# Designing a minibinder for a Zn-ribbon OB-fold protein

The target is a bacterial Zn-ribbon domain-containing OB-fold protein.

Target sequence: MSTTKPRPRIDTVSKGFWDAARAGTLTVQRCDDCGHNHYPGSPVCPNCLSSNQSWAPVSGRGTLLSWVRFHRAYWDGFRDDLPYAVILVGLEEGPLMISNLMGAEPESLKIGDPLEVCFDAVDETTTLPKFRPAGNTR

Starting binder sequence: QHYANEGKEERPVDVEVNGKKYTFLIALLEVKGKPYAIIFPLSEEDRERAGLHVFDGFLVPASNLDEALEQIKRYLEENQ

In silico complex, binder last:
């Protein structure tokens, strides 16, 4: 069993997303021909099949759509993070993202609660966009 | 108060497509009242062979594990 946590695979398609995250900006892939926004990245636009795409900055705001909690360490590097929670975020720009919650437990939230992106620098090359509650604490 | 606590089943599932074997972690959940599965490859090798270039995995409509497996098999057949 690996003792390290999984890391994102960064390739030609996804590089722009991870570079922006490292600089503190959340992005989605936008088709420059039809205007469709999507995530995760794809070599071609899922709406019109154009390859003319770019990573466009987004607000980082969204809502909690759902979540699941893992009670076993299926990845040995997560043993200290159990119970491990995964959330599904609906970005206000449309795309969905699978991520993690910071600063709260998902059991304390409701469907539709506002979230905002926060960036977790896990090493020198990798920064994960995660989410935290964006409620009236502002 | 309505809580966003919809995920229930979580278990590793072995899949074989075109002579290649994969292991995925599948969790069933609800999104806007409709059933879905969140699917993760369990190893970096499985992620590479599946052609997944995103961090975690993907979301598919599915009411149960059999439907989720059908979606995974279709995806793998198309992304040879």
């Amino acid at each position: 069993m690996s003792t390290t946590k999984p890391r994102p695979r960064i390739d030609t398609v996804s590089k722009g997303f991870w570079d922006a995250a490292r600089a503190g900006t959340l992005t989605v892939q936008r088709c420059d021909d039809c205007g469709h926004n999507h995530y995760p990245g794809s070599p071609v636009c899922p709406n019109c099949l154009s390859s003319n795409q770019s990573w466009a900055p987004v607000s980082g705001r969204g809502t909690l759509l759902s979540w699941v909690r893992f009670h076993r360490a299926y990845w040995d590097g997560f043993r200290d993070d159990l119970p491990y929670a995964v959330i599904l975020v609906g970005l206000e720009e449309g795309p969905l993202m699978i991520s993690n919650l910071m600063g709260a437990e998902p059991e304390s939230l409701k469907i539709g609660d506002p979230l905002e992106v926060c960036f977790d620098a896990v090493d020198e090359t990798t920064t994960l966009p995660k989410f935290r509650p964006a409620g009236n604490t502002r | 108060q309505h809580y966003a606590n919809e995920g229930k089943e979580e278990r590793p599932v072995d899949v074989e497509v075109n002579g290649k074997k994969y292991t995925f972690l599948i969790a069933l959940l609800e999104v806007k009242g409709k059933p879905y599965a969140i699917i993760f490859p369990l190893s970096e090798e499985d992620r590479e062979r599946a052609g997944l270039h995103v961090f975690d995995g993907f979301l598919v409509p599915a009411s149960n594990l059999d439907e989720a497996l059908e979606q995974i098999k279709r995806y793998l057949e198309e992304n040879q």

All structures and binding effects described here are predicted by computer, not measured in a lab.

(1) Suppose we put p.Ala4Ile, p.Glu48Asp, p.Gly51His and p.Phe58Tyr into the starting binder, our first baseline. Would that be an upgrade for binding? No, the prediction is more of a wash. In the binder's helix, the shorter Asp48 keeps the negative charge and the salt bridge to target Arg9, while the other new side chains only graze the target. Elsewhere, a backbone hydrogen bond to target Trp67 disappears and one to Trp75 appears. The baseline stays.

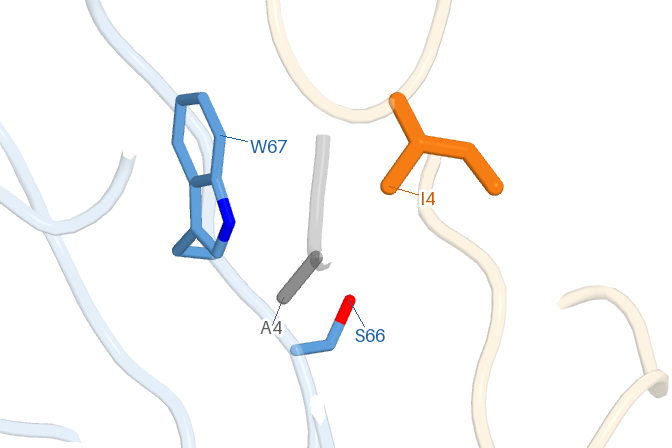
The p.Ala4Ile site near target Ser66 and Trp67, with the old binder laid onto the new pose; old side chains are gray, new ones orange and target residues blue. In every panel, a dashed line is a polar contact in that particular model; the description keeps to bonds found in a majority of the models.

(2) Is the mutant with p.Pro12Leu, p.Val31Trp and p.Val54Ile predicted to improve on the baseline? No, it is a large step backward. In the baseline, binder Pro12 rests on target Tyr74, binder Val31 on target Leu65 and Leu88, and binder Val54 on target Pro40. The mutant cannot be placed reliably, so there are no new contacts to compare. A bulky tryptophan may crowd those leucines, but any of the three substitutions could be responsible.

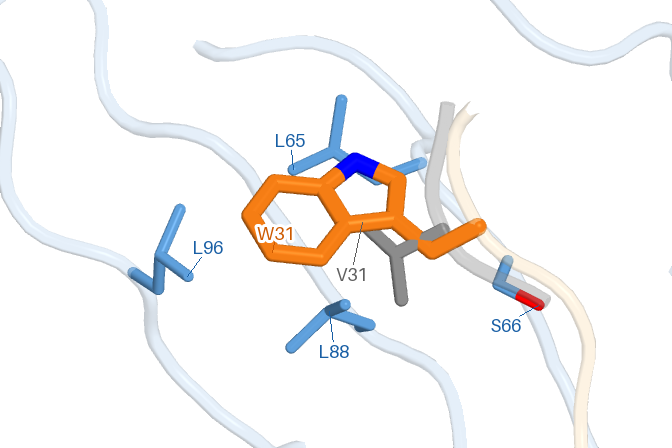
The p.Val31Trp site with target Leu65, Ser66, Leu88 and Leu96.

(3) If p.Ala4Met and p.Leu29Ala went into the binder, would the complex be more or less stable? Far less stable, by prediction. Binder Ala4 sits in a loop at the edge of the interface, and binder Leu29, on the second strand, lies against target Ser66. Again no trustworthy pose emerges. Trimming the leucine might remove support for the interface or the binder's own fold, though its effect cannot be separated from the methionine's.

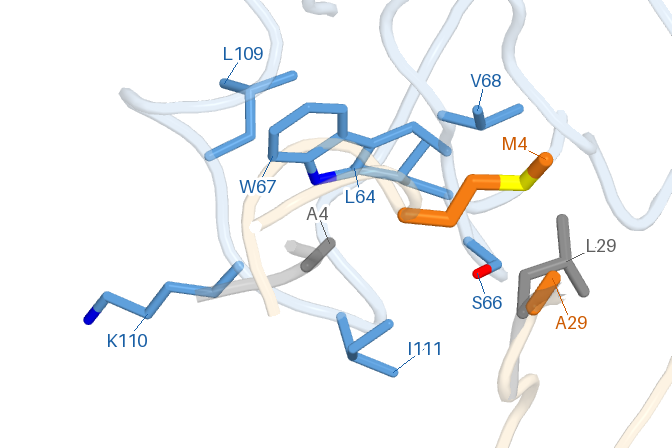
The p.Ala4Met and p.Leu29Ala mutant laid onto the earlier pose, near target Ser66, Trp67, Val68 and Ile111.

(4) What do p.Ala4Gly, p.Leu42Met, p.His53Asp and p.Phe55Tyr do to affinity? Predicted affinity increases, and this mutant becomes the baseline. In a binder loop, Phe55 lay against target Pro8, Trp18 and Leu128. Tyrosine gives up Trp18, adds target Pro6, Arg7 and Phe78, and hydrogen-bonds to the Pro6 backbone, presumably through its hydroxyl. Binder Asp53 replaces a scarcely engaged histidine, meeting target Pro8 and Arg9 and bonding to the Arg9 backbone. Binder position 42 shifts from target Trp75 to Tyr74, and binder Gly4 makes no lasting contact. A firmer hold on the target's N-terminal loop is a plausible cause, but the substitutions share the credit.

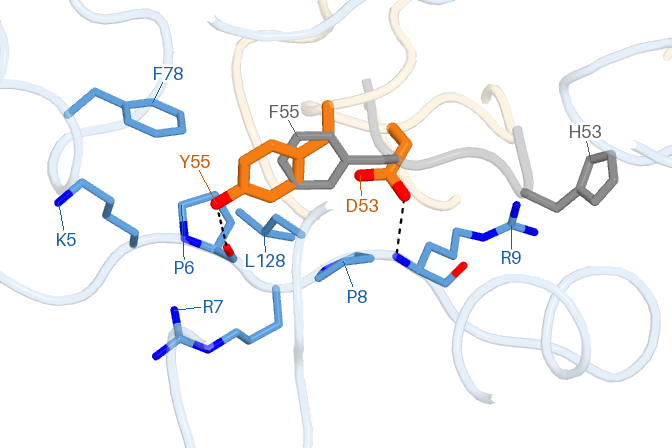
The p.Phe55Tyr and p.His53Asp sites with target Lys5 through Arg9, Phe78 and Leu128.

(5) Would swapping in p.Tyr3Leu and p.Val54Phe be an upgrade? No, modelled binding is much the same, and neither is kept. Binder Tyr3 only brushed target Ile111, whereas binder Val54 touched target Pro6, Tyr74 and Trp75. Neither replacement settles against the target, which suggests that the valine's contacts contribute little here.

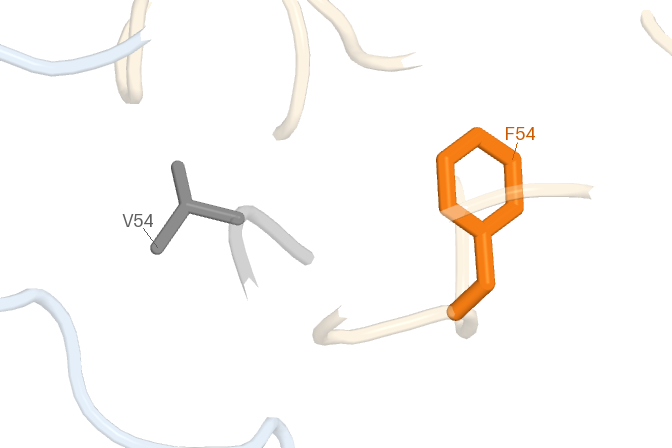
The p.Val54Phe site, with the old binder laid onto the new pose and no target residue close enough to draw.

(6) Are p.Glu6Pro, p.Gly7Ala and p.Arg47Ser expected to improve on the baseline? No, they come out roughly equal, so the baseline holds. Binder Pro6 leans on target Trp67 as the glutamate did. Binder Ala7 trades glycine's backbone hydrogen bond with that tryptophan for contact with target Val68. In the binder's helix, Ser47 loses arginine's bond to the target Arg7 backbone and its contact with Trp75. Those interactions are either dispensable or offset by gains, such as binder Glu10 meeting target Phe70.

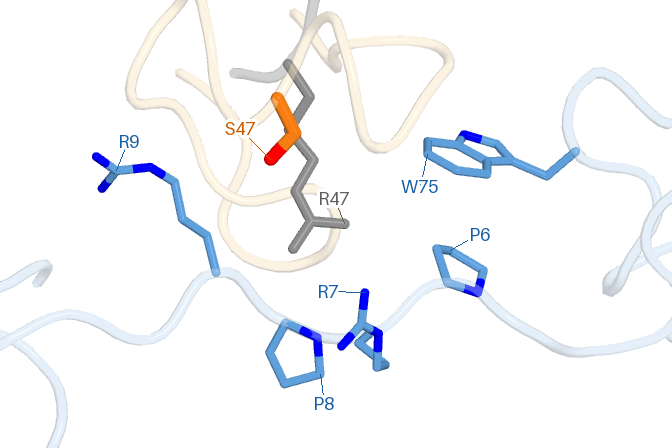
The p.Arg47Ser site with target Pro6 through Arg9 and Trp75.

(7) With p.Asn5Gly, p.Ile38Met and p.Arg47Met, is the complex more or less stable? It is predicted to be more stable, and all three join the baseline. On the binder's third strand, Ile38 reached only target Ile98, while the longer, flexible methionine also reaches Val86 and Leu88. Binder Gly5 sheds asparagine's side-chain contacts but gains a backbone-to-backbone hydrogen bond with target Trp67. Binder Met47 leaves target Arg7 and Trp75 to lie along Arg9. Fuller coverage of the hydrophobic patch and closer backbone pairing could both help, though neither is tested alone.

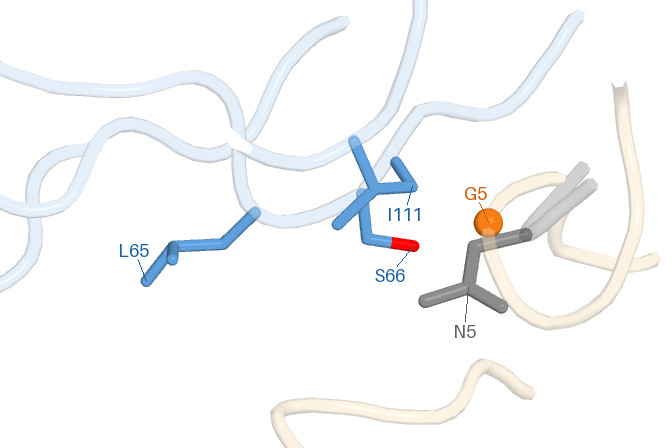
The p.Asn5Gly site with target Leu65, Ser66 and Ile111.

(8) How does p.Tyr55Ile affect affinity? Computed affinity decreases, so the tyrosine stays. Isoleucine still touches target Pro8 and Leu128, but loses Pro6 and Phe78, along with the hydrogen bond to the Pro6 backbone. As a lone substitution, it suggests that being hydrophobic is not enough at this loop position: the ring's reach, the hydroxyl or both seem to matter.

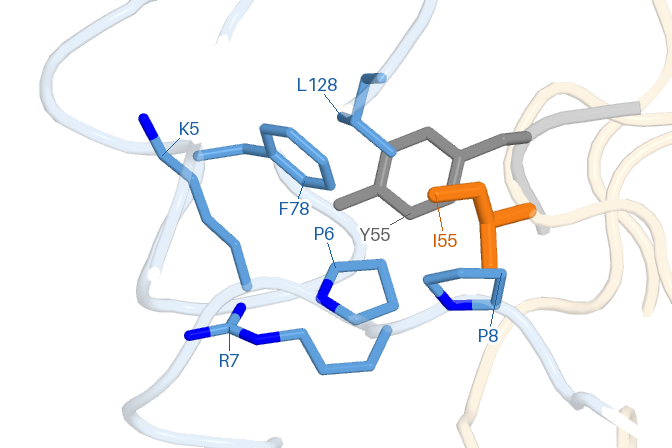
The p.Tyr55Ile site with target Pro6, Pro8, Phe78 and Leu128.

(9) Suppose the binder took p.Pro41Leu. Would that be an upgrade? No, a large predicted downgrade, and it is dropped. Binder Pro41, on the third strand, hardly meets target Trp75, and leucine actually gains a backbone hydrogen bond to it. Elsewhere, binder Glu48 loses its salt bridge to target Arg9. The local contacts do not explain so large a fall; perhaps proline's rigidity holds the strand and nearby helix in place.

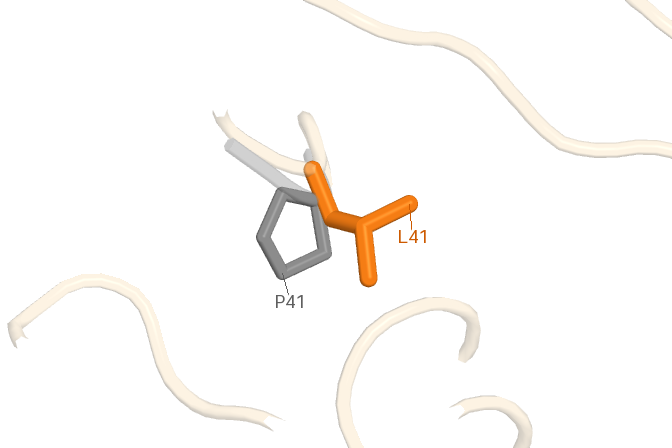
The p.Pro41Leu site, with no target residue close enough to draw.

(10) Is p.Asp56Glu predicted to be an improvement? Yes, and it enters the baseline. Binder Asp56, in a loop, hydrogen-bonded to target Tyr39 and touched both Tyr39 and Pro40. Glutamate carries the same charge on a chain one carbon longer and retains only the Pro40 contact. The gain belongs to this substitution, but the contacts do not account for it.

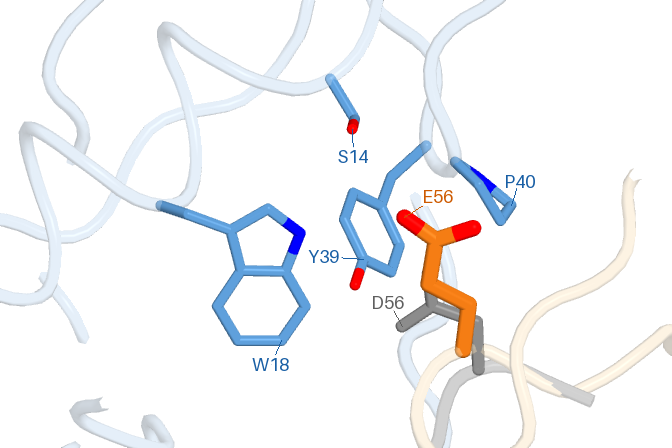
The p.Asp56Glu site with target Ser14, Trp18, Tyr39 and Pro40.

(11) Would p.Glu6Pro and p.Lys32Glu make the complex more or less stable? It is modelled as about equally stable, and the baseline is unchanged. Binder position 6 again rests on target Trp67 with either side chain. Binder position 32 only skims target Leu65 before and after, so the charge reversal has no evident partner to attract or repel.

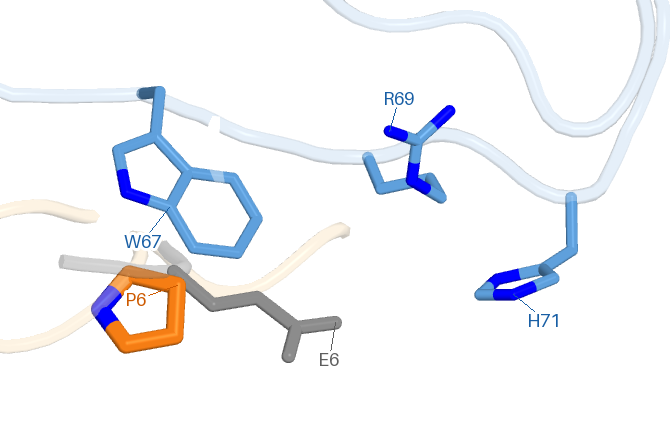
The p.Glu6Pro site with target Trp67, Arg69 and His71.

(12) What is the effect of p.Leu52Phe on affinity? The prediction shows no discernible effect, so leucine remains. Both side chains sit in a binder loop at the fringe of target Arg9, and the larger ring finds nothing more to cover. Binder Met47 loses its contact with that arginine at no apparent cost.

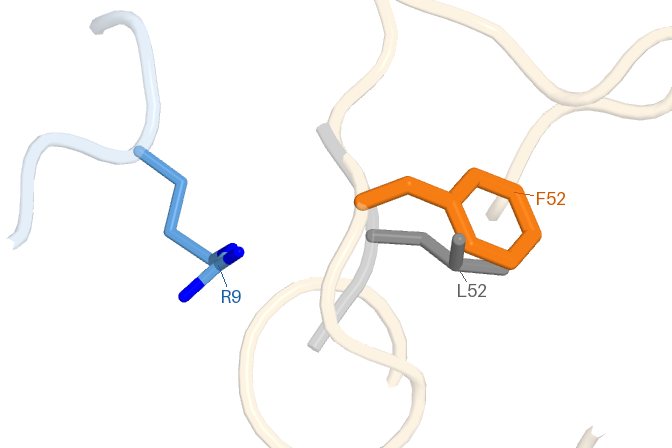
The p.Leu52Phe site with target Arg9.

(13) Say we introduce p.Glu9Pro, p.Glu44Asp, p.Tyr55Leu and p.Glu56Lys. Is that an upgrade? No, predicted binding is far worse, and the set is discarded. On the binder's first strand, Pro9 loses glutamate's hydrogen bonds to target Tyr74 and the His71 backbone. Binder Leu55 keeps target Phe78 and Leu128 but lets go of Pro6 and Pro8. Binder Lys56 reverses a charge and moves from target Pro40 to Trp18, while binder Asp44 no longer reaches target Trp75. Losing tyrosine's hydrogen bond echoes mutant 8, but the blame cannot be assigned to one position.

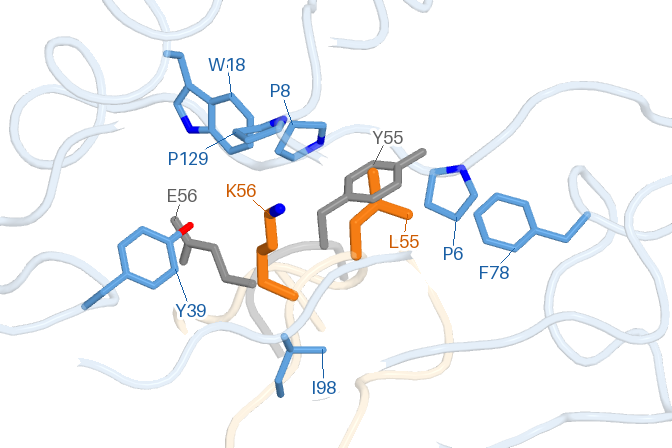
The p.Tyr55Leu and p.Glu56Lys sites with target Pro6, Pro8, Trp18, Tyr39 and Phe78.

(14) Do p.His2Met, p.Glu9His and p.Gly51Gln improve on the baseline? No, they are a predicted step backward and are left behind. Binder positions 2 and 51 make only glancing contacts before and after. Binder His9 stays against target Phe70 but lacks glutamate's hydrogen bonds to target His71 and Tyr74. Both mutants that replace this glutamate lose those bonds and fare worse, which hints at their value without isolating it.

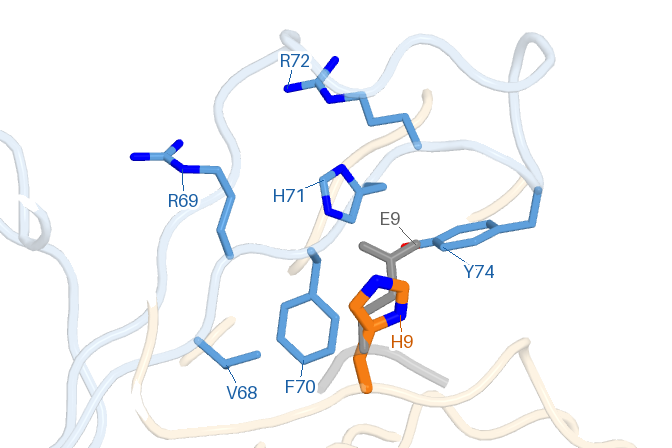
The p.Glu9His site with target Phe70, His71, Arg72 and Tyr74.

(15) If p.Pro12Val, p.Met38Ile, p.Glu56Asp and p.Gly57Ala went in, would stability rise or fall? The computed complex is less stable, so the baseline stands. Binder Ile38 only grazes target Val86, Leu88 and Ile98, where methionine sat snugly, and binder Asp56 loosens the contact with target Pro40. Binder position 12 moves from target Tyr74 to Arg72, and position 57 remains peripheral. Two of these substitutions undo changes from mutants 7 and 10, a likely source of the loss.

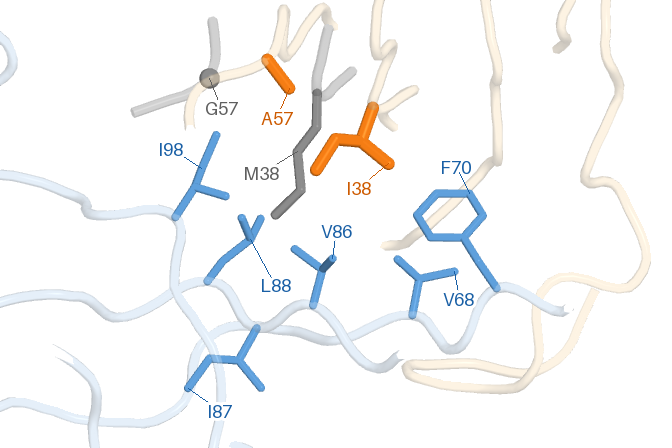
The p.Met38Ile and p.Gly57Ala sites with target Val68, Phe70, Val86, Leu88 and Ile98.

(16) How does affinity respond to p.Glu30Leu? No clear change is predicted, and the glutamate is retained. Binder Glu30, on the second strand, hydrogen-bonds through its backbone to target Ser66. Leucine loses that bond and merely brushes target Leu65 and Ser66. The bond appears not to be decisive, and the added hydrophobic surface goes largely unused.

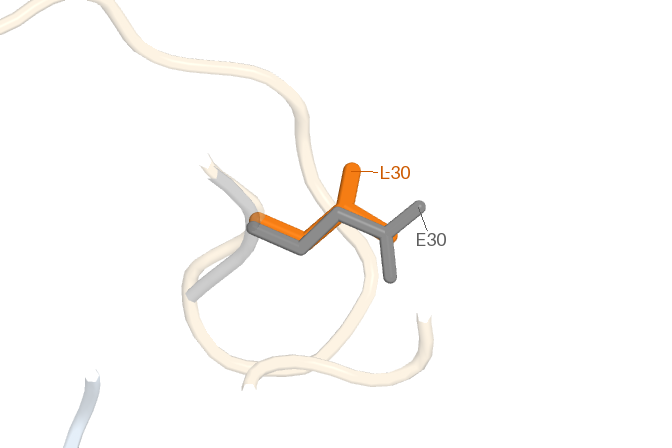
The p.Glu30Leu site, with no target residue near enough to draw.

(17) Suppose p.Glu44Asp and p.Met47Ser were swapped in. Would that be an upgrade for binding? Yes, a predicted upgrade, and both are kept. Binder Glu44 and Met47 both pressed on target Trp75 from the helix, with the methionine also on target Arg9. Their shorter replacements scarcely reach the target. Meanwhile, binder Leu25 gains contact with target Trp75, and binder Glu10 settles against target Tyr74 with a hydrogen bond. A slimmer helix face may let the strands seat better. Context seems to matter, however: serine at 47 was part of a neutral mutant, and aspartate at 44 part of a far worse one.

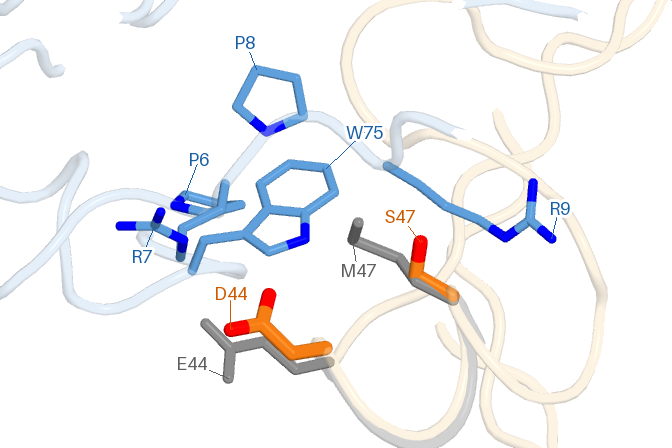
The p.Met47Ser and p.Glu44Asp sites with target Pro6 through Arg9 and Trp75.

Mutant 17 is the best design overall, with a confidently modelled interface and far better predicted binding than the start. It carries p.Ala4Gly, p.Asn5Gly, p.Ile38Met, p.Leu42Met, p.Glu44Asp, p.Arg47Ser, p.His53Asp, p.Phe55Tyr and p.Asp56Glu.

Final binder sequence: QHYGGEGKEERPVDVEVNGKKYTFLIALLEVKGKPYAMIFPMSDEDSERAGLDVYEGFLVPASNLDEALEQIKRYLEENQ

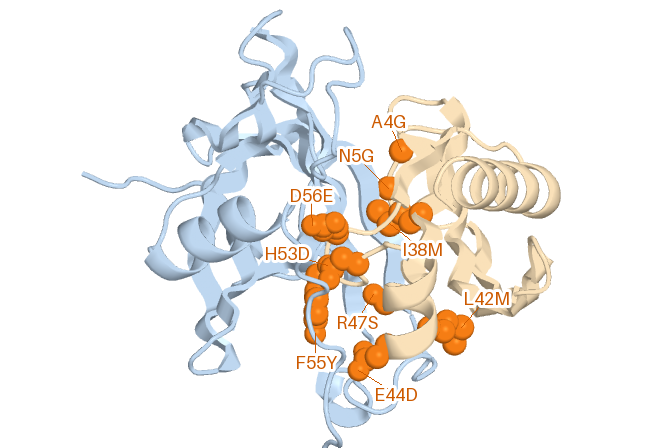
The whole final complex, with the target pale blue, the binder pale orange and side chains that differ from the start as orange spheres.

So what does this target want from a binder? Along its strands, the predictions favor backbone pairing beside hydrophobic cover. Binder Gly5 and Gly7 hydrogen-bond to the backbone of target Trp67, while binder Met38 spans target Val86, Leu88 and Ile98, supported by binder Val31 and Leu59. The target's aromatic Phe70, Tyr74 and Trp75 are met by nonpolar binder residues, including Pro12, Leu25, Phe40 and Met42, with a hydrogen bond from binder Glu10.

At the target's N-terminal loop, the predictions favor side chains that both pack and bond to the backbone: tyrosine at binder position 55 and, less certainly, aspartate at 53. Glutamate is preferred to aspartate at binder position 56, and short polar residues at 44 and 47 work well as a pair.

The clearest things to avoid are replacing binder Pro41 with leucine and trading binder Tyr55 for an aliphatic residue. Combined mutants also counsel caution about replacing binder Glu9, shrinking Leu29, enlarging Val31 or returning Met38 to isoleucine. The substitutions tried at fringe binder positions such as 3, 32 and 52 bring no predicted gain.